Binder mutations against a bacterial metal-sulfur cluster biosynthetic enzyme

The target is a bacterial metal-sulfur cluster biosynthetic enzyme, or possibly one domain of it.

Target sequence: MEKNLSVEDITQAIANVMHPSIDRSLMDLGMIRDIALTGNTASLSLLLPFPGIPILSFLEKSLKESVIPLGVDLEIKIGQMNQEEIQNFLAMEKEAWKGL

The starting design is a helical minibinder of 87 residues: SNLFLGLSGYNPEEVFEIIKIQLRWIINTLAMLRKNKIKDEEELDEIEEFLDDLEEEIEEFEDEERKRILRRLLRRARKAVERVRNQ

Modelled complex:
């Protein structure tokens, strides 16, 4: 019996992608929304806590690499967090900072 | 730059913390790129433009202690860019 690729498979792969400087996944930080799969193309929204994210291309590369083993292309739409989401993000950043 | 227009709704304490986060992310990510021998000149140019914008914002801070903290991080970030370029 063959298993077909599902949105849950994509979600699990994305859930494993960690922020490079915070000891939290991008999903736990509230940065990932709208995961979808159409054919062999997955898509998601990457929500940003501020207008300028200097590591954006690194985050995009990490997300795309996470689904390469599943054989899908990933399309990423950039979005912005609302105020409640920003406050939750900032609290987690303060709690779980692991970089310099 | 248009980056700083997005910060107009934040109080000075919040702006300080956001800039500190941005600089720490830059420093940490550049260290990882250097460790893995990754270099993309366009990304480095974009990061340097971002650092120039941050410098302008930092120099407008009235709190000298916070300004000094951010200047130190900015210098570390600029050195990190240089290290990645020269690898």
């Amino acid at each position: 019996m063959e298993k077909n690729l599902s949105v849950e498979d994509i979600t699990q792969a994305i859930a494993n992608v960690m922020h490079p400087s915070i000891d939290r996944s991008l999903m736990d930080l509230g940065m990932i929304r709208d995961i979808a799969l159409t054919g062999n193309t997955a898509s998601l929204s990457l929500l940003l806590p501020f207008p300028g994210i200097p590591i954006l291309s690194f985050l995009e590369k990490s997300l795309k690499e996470s689904v390469i083993p599943l054989g899908v292309d990933l399309e990423i739409k950039i979005g912005q967090m609302n105020q409640e989401e920003i406050q939750n993000f900032l609290a987690m950043e303060k709690e779980a900072w692991k970089g310099l | 730059s248009n980056l700083f227009l997005g910060l107009s709704g934040y109080n000075p304490e919040e702006v300080f913390e956001i800039i500190k986060i941005q600089l720490r992310w830059i420093i940490n990510t550049l260290a990882m790129l250097r460790k893995n021998k990754i270099k993309d000149e366009e990304e480095l140019d974009e990061i340097e433009e971002f650092l120039d914008d941050l410098e302008e914002e930092i120099e407008e801070f009235e709190d000298e202690e916070r300004k000094r903290i951010l200047r130190r991080l900015l210098r570390r970030a600029r050195k990190a860019v240089e290290r990645v370029r020269n690898q």

The site on the target centers on a largely nonpolar loop from Pro49 to Ile55. Around it lie a loop carrying His19, Pro20 and Ser21, a helix carrying Ser57, Phe58 and Lys61, and a C-terminal stretch with Glu93, Trp97 and Leu100. The starting design, which is the first running best, meets this surface through helices 2 and 3. All structures here are computed, and each change in binding reflects a prediction of that variant's interface, not a measurement.

Candidate 1. The effect of Gln22Asn + Asn36Arg on predicted binding is detrimental. In helix 2, Gln22 rests on target Phe50 and Pro54 and hydrogen bonds to the backbone of target Gly52, while Asn36 has no lasting contact. The variant cannot be placed reliably on the target, so the two mutations cannot be judged separately.

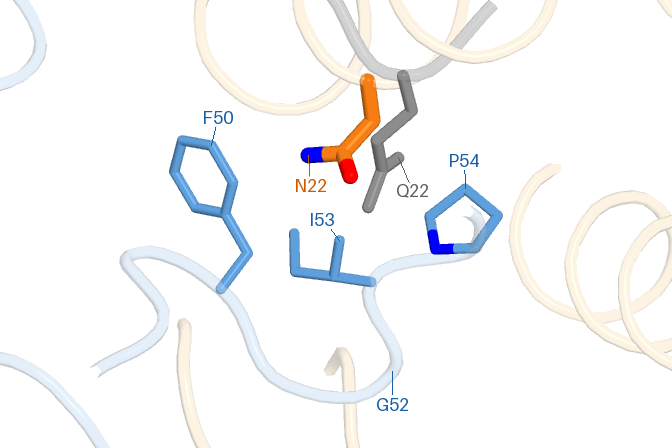
Gln22Asn beside target Phe50, Gly52, Ile53 and Pro54, with the old side chain gray, the new one orange and target residues blue. Each close-up shows one of several predicted models, with close polar atoms joined by dashes; only those that persist from model to model count as bonds in the text.

Candidate 2. Introduced into helix 2, Met32Trp lowers the predicted affinity. Both side chains lie against target Phe58, and binder Asn28 picks up target Trp97. The contacts do not explain the loss, though a rigid indole may fit this spot less easily than flexible methionine.

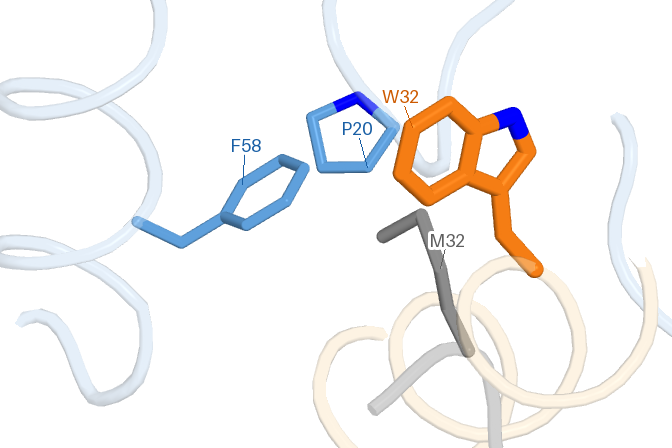
Met32Trp with target Pro20 and Phe58.

Candidate 3. With Gln22Asn + Leu54Tyr, predicted binding comes out far stronger than for the running best. The shorter Asn22 keeps target Pro54 but gives up target Phe50 and the Gly52 hydrogen bond. In helix 3, Leu54 has no lasting contact, whereas Tyr54 grazes target Gly52 and Pro54. Binder Met32 gains target Pro20, Leu33 gains target Phe58 and Asp40 forms a salt bridge with target Lys61, while Ile21 leaves target Glu93. These shifts suggest that the binder seats differently, but neither mutation alone can take the credit. Both are carried forward.

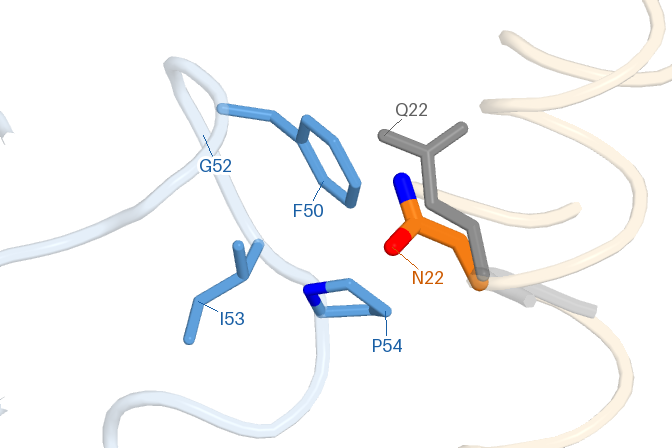
Gln22Asn with target Phe50, Gly52, Ile53 and Pro54.

Candidate 4. The predicted outcome of Gly6Asp + Tyr54Phe is a large loss of binding. Gly6, in helix 1, brushes target Pro51, and Tyr54 brushes target Gly52 and Pro54. Neither replacement holds a contact, although binder Asn28 gains a hydrogen bond to the backbone of target Pro20. The missing hydroxyl, the added charge or the loss of glycine's flexibility could each be responsible.

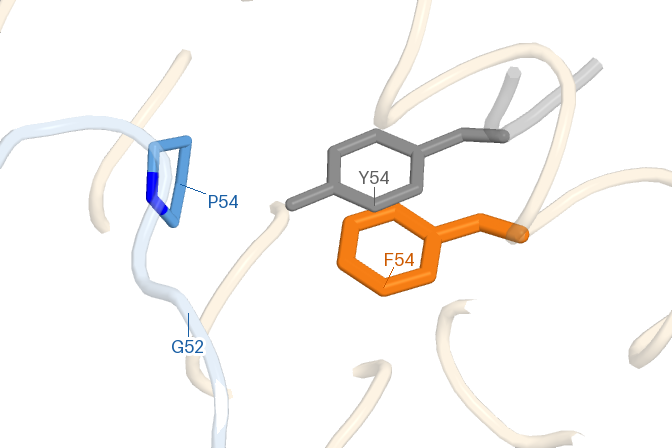
Tyr54Phe with target Gly52 and Pro54.

Candidate 5. With Arg24Gln + Thr29Val in helix 2, the target is predicted to be engaged far worse than by the running best. Gln24 keeps arginine's contact with target Trp97 and adds Leu100. Val29 keeps threonine's contacts with target Ile55 and Phe58 and adds Pro20. In helix 3, however, Glu46 loses its hydrogen bond to target Ser57, and binder Phe50 leaves target Ile53. The local gains do not seem to make up for these losses or for the removed charge and hydroxyl.

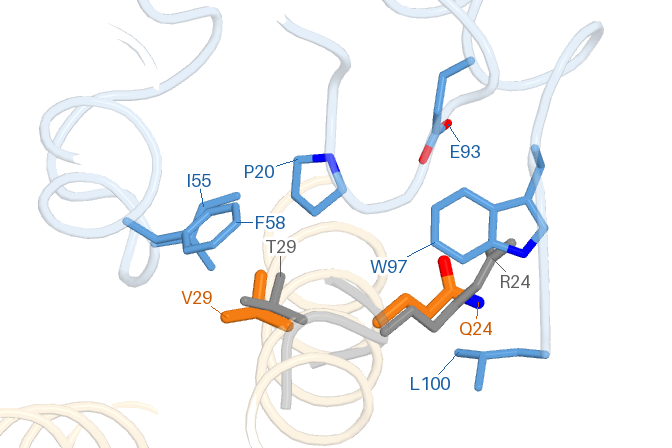
Thr29Val and Arg24Gln with target Pro20, Ile55, Phe58, Glu93, Trp97 and Leu100.

Candidate 6. Trp25Val may render the binder far less potent at binding than the running best, according to the prediction. From the middle of helix 2, Trp25 spans target His19, Ser21, Phe50, Ile53, Ile55 and Phe89. With valine, no dependable binding arrangement emerges. It plausibly gives up the ring's reach while offering no polar interaction in exchange.

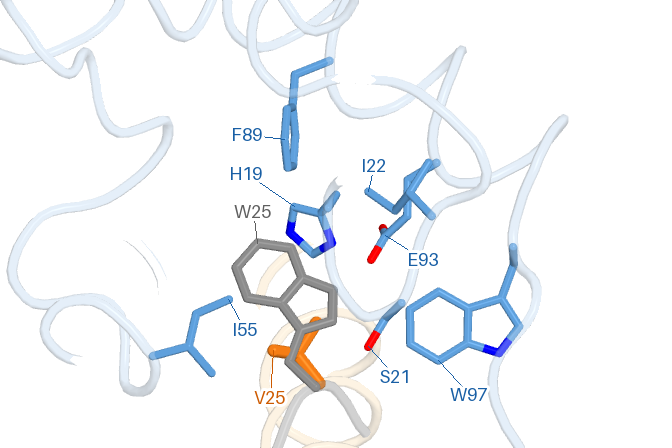
Trp25Val with target His19, Ser21, Ile55, Phe89 and Trp97.

Candidate 7. The effect of Thr29Ala on predicted binding is strongly detrimental. Thr29 sits against target Ile55 and Phe58, and with alanine the binder's placement becomes uncertain. A lone methyl group is probably too small to meet that nonpolar pair.

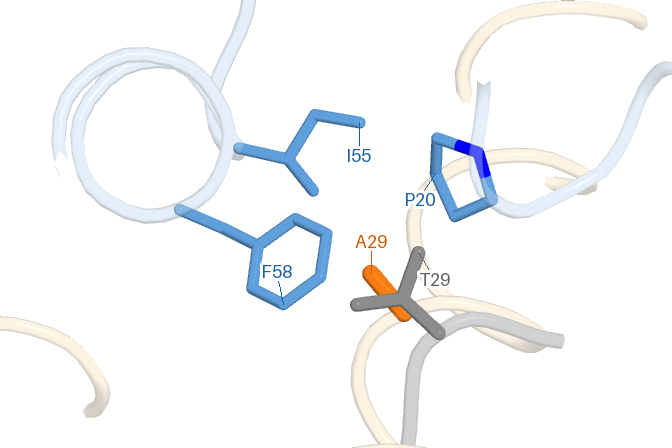
Thr29Ala with target Pro20, Ile55 and Phe58.

Candidate 8. Introduced into helix 2, Ile21Val gives a predicted affinity that is severely compromised. Ile21 leans on the ring of target Phe50, while valine, one carbon smaller, only skims target Glu93. That carbon appears to be needed to reach the ring.

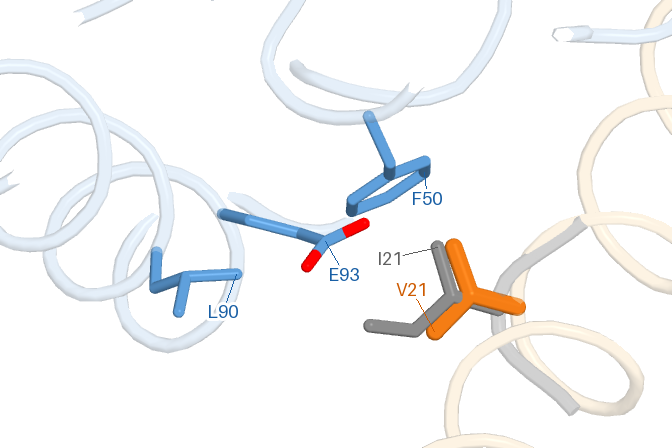
Ile21Val with target Phe50, Leu90 and Glu93.

Candidate 9. With Ile21Phe, modelled binding comes out far weaker than for the running best. Phe21 keeps target Phe50 and adds Phe89 and Glu93. Binder Arg24 gains a hydrogen bond to the backbone of target Leu100, and Glu43 gains one to target Ser57. But binder Trp25 loses target Phe50 and Phe89, and Thr29 loses target Phe58. The larger ring seems to win its contacts at the expense of the rest of helix 2.

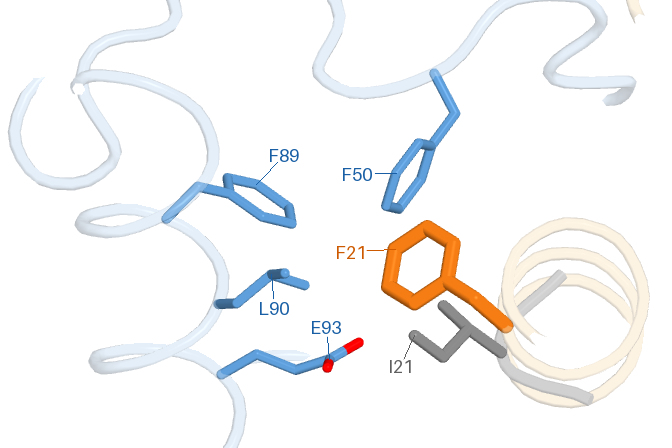
Ile21Phe with target Phe50, Phe89, Leu90 and Glu93.

Candidate 10. The computed outcome of Thr29Ser is a large loss of binding. Serine keeps target Ile55 but not Phe58. Binder Asn22, Trp25 and Met32 lose target Pro54, Phe50 and Pro20 respectively, although Glu43 gains a hydrogen bond to target Ser57 and Ile47 reaches target Pro54. Together with the alanine result, this suggests that threonine's branched shape helps seat the helix.

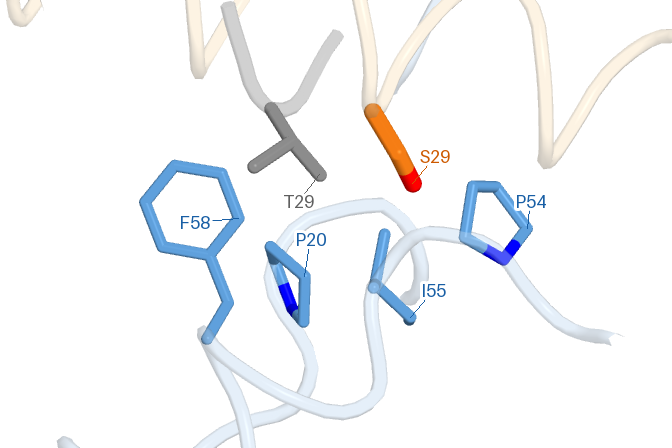
Thr29Ser with target Pro20, Pro54, Ile55 and Phe58.

Candidate 11. With Ile18Met in helix 2, the target is expected to be engaged worse than by the running best. Methionine retains isoleucine's contact with target Phe50 and extends to Pro51. The contacts offer no reason for the decline, though a more flexible chain may cost more to hold still.

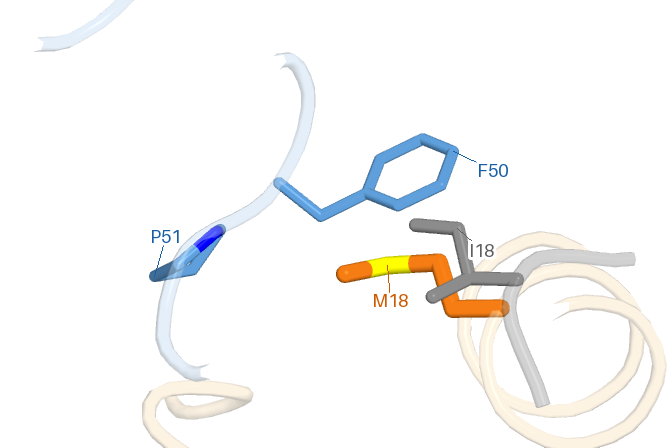
Ile18Met with target Phe50 and Pro51.

Candidate 12. Phe50Ile is predicted to leave the binder far less potent at binding than the running best. Binder Phe50, in helix 3, covers target Gly52, Ile53 and Pro54, and the isoleucine variant finds no reliable position on the target. A flat ring likely suits the exposed glycine backbone and the proline better than a branched chain does.

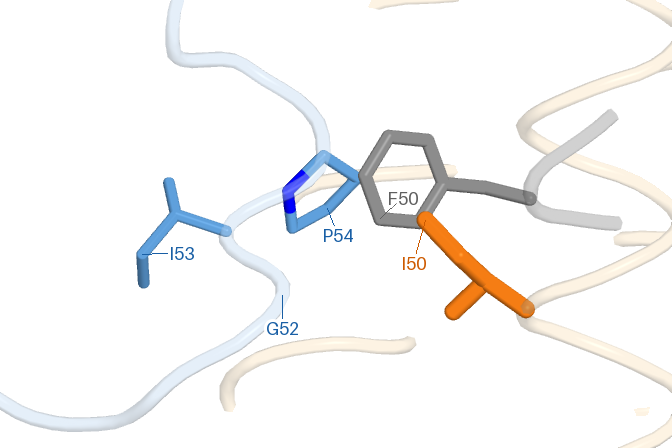
Binder Phe50Ile with target Gly52, Ile53 and Pro54.

Candidate 13. The effect of Leu7Phe on computed binding is unfavorable. Neither side chain at this helix 1 position touches the target consistently, so the interface contacts leave the result unexplained.

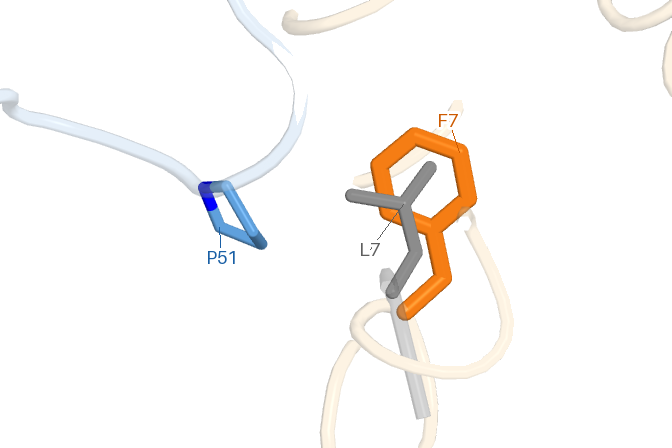
Leu7Phe with target Pro51.

Candidate 14. Introduced into the binder, Trp25Gln sharply reduces the predicted affinity. Of tryptophan's partners, glutamine keeps only target His19. Binder Asn28 also loses its hydrogen bond to target Ser21, Met32 leaves target Pro20, and Glu43 loses its salt bridge with target Lys61. Like valine, glutamine seems to supply nothing that replaces the ring's packing.

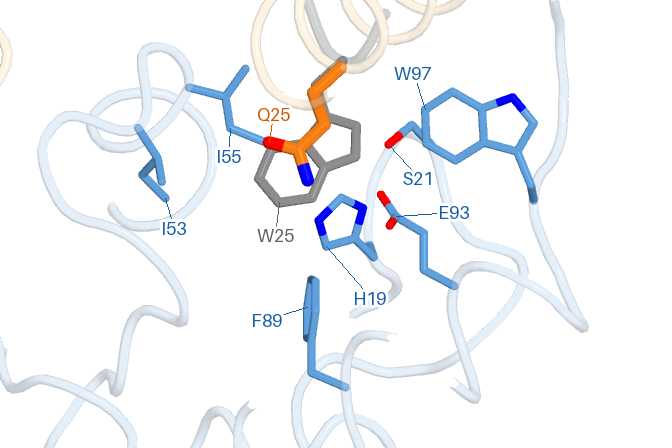
Trp25Gln with target His19, Ser21, Ile53, Ile55 and Phe89.

Candidate 15. With Leu7Lys + Ile21Ala, predicted binding comes out far weaker than for the running best, and the binder has no well-defined placement. Leu7 has no regular target partner, whereas Ile21 rests on target Phe50. Shortening position 21 is a likely cause, given the valine result, but the lysine may contribute.

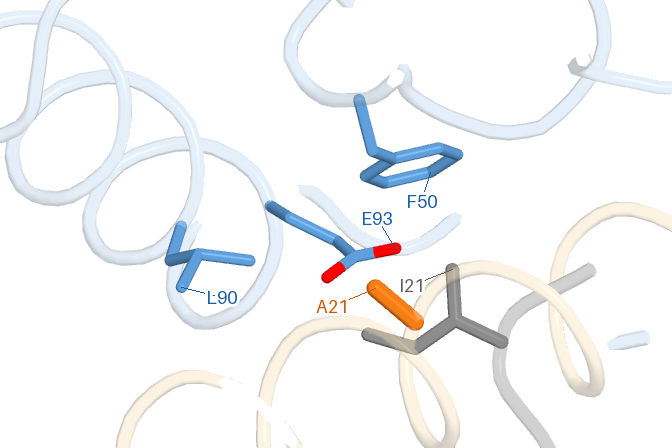
Ile21Ala with target Phe50, Leu90 and Glu93.

Candidate 16. The predicted outcome of Glu43Ala is a gain in binding. In helix 3, Glu43 hydrogen bonds to the backbone of target Phe58 and pairs with target Lys61, whereas alanine only grazes target Ser57. Binder Asn22 gains target Phe50, Glu42 gains target Ser57 and Glu46 gains target Pro54, while Met32 leaves target Pro20. A small side chain may let helix 3 settle closer, outweighing the lost polar bonds. The mutation is carried forward.

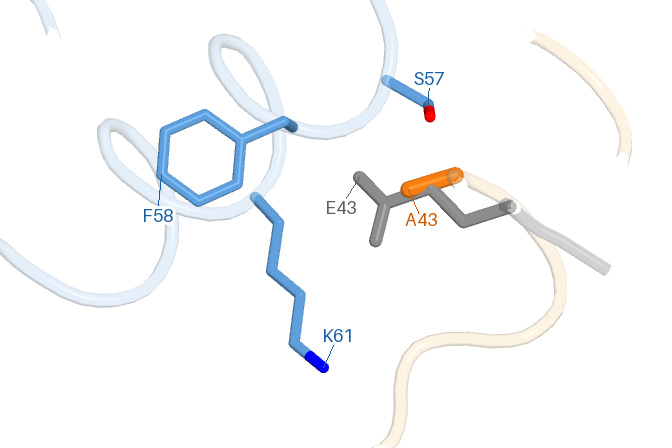
Glu43Ala with target Ser57, Phe58 and Lys61.

Candidate 17. With Trp25Asp in place, the target is predicted to be engaged better than by the running best. Aspartate gives up the ring's broad packing, including target His19, Phe50, Phe89 and Trp97, but keeps Ile55 and hydrogen bonds to Ser21. Binder Arg24 gains a salt bridge with target Glu93, and both Arg24 and Arg76 reach target Leu100. Asn22 loses target Phe50, and Glu46 loses its packing and backbone hydrogen bond with target Leu56. The new polar bonds may supply what valine and glutamine did not, although those were tried before Ala43 was present. The mutation is kept.

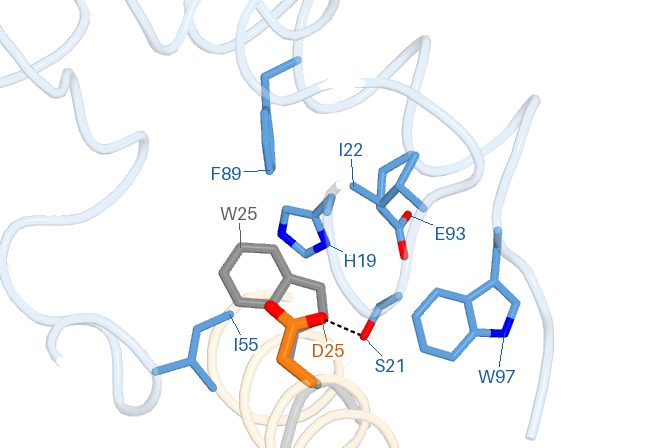
Trp25Asp with target His19, Ser21, Ile55, Phe89, Glu93 and Trp97.

The best design overall is candidate 17, carrying Gln22Asn + Trp25Asp + Glu43Ala + Leu54Tyr. It is predicted to bind far better than the start, and its interface is modelled with confidence.

Final sequence: SNLFLGLSGYNPEEVFEIIKINLRDIINTLAMLRKNKIKDEEALDEIEEFLDDYEEEIEEFEDEERKRILRRLLRRARKAVERVRNQ

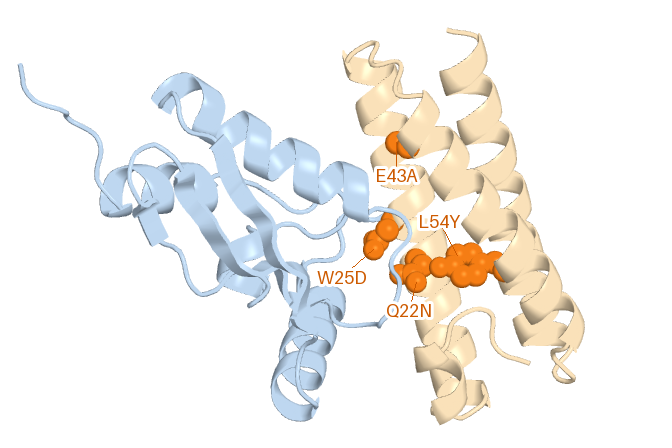
The final complex, with the target pale blue, the binder pale orange and side chains that differ from the start as orange spheres.

The predictions favor closely fitted nonpolar packing along the target's central loop and adjoining helix. That means binder Ile18 and Ile21 on target Phe50, an aromatic ring at binder position 50 over target Gly52 to Pro54, Thr29 against target Ile55 and Phe58, and Met32 on target Phe58. Asn22 and Tyr54 are favored as a pair. Around this core, the preferred design places short polar side chains, Asp25 and Asn28, at target Ser21. It pairs Arg24 with target Glu93 and Asp40 with target Lys61, hydrogen bonds Glu46 to target Ser57, and has a small residue at position 43.

The predictions disfavor shrinking or enlarging Ile21, trimming Thr29, swapping the binder's Phe50 ring for isoleucine, and putting valine or glutamine at position 25. To a lesser degree, they also disfavor Phe7, Met18 and Trp32 in the binder. Extra contacts at a mutated position are a poor guide here, since several variants make them and still lose predicted affinity.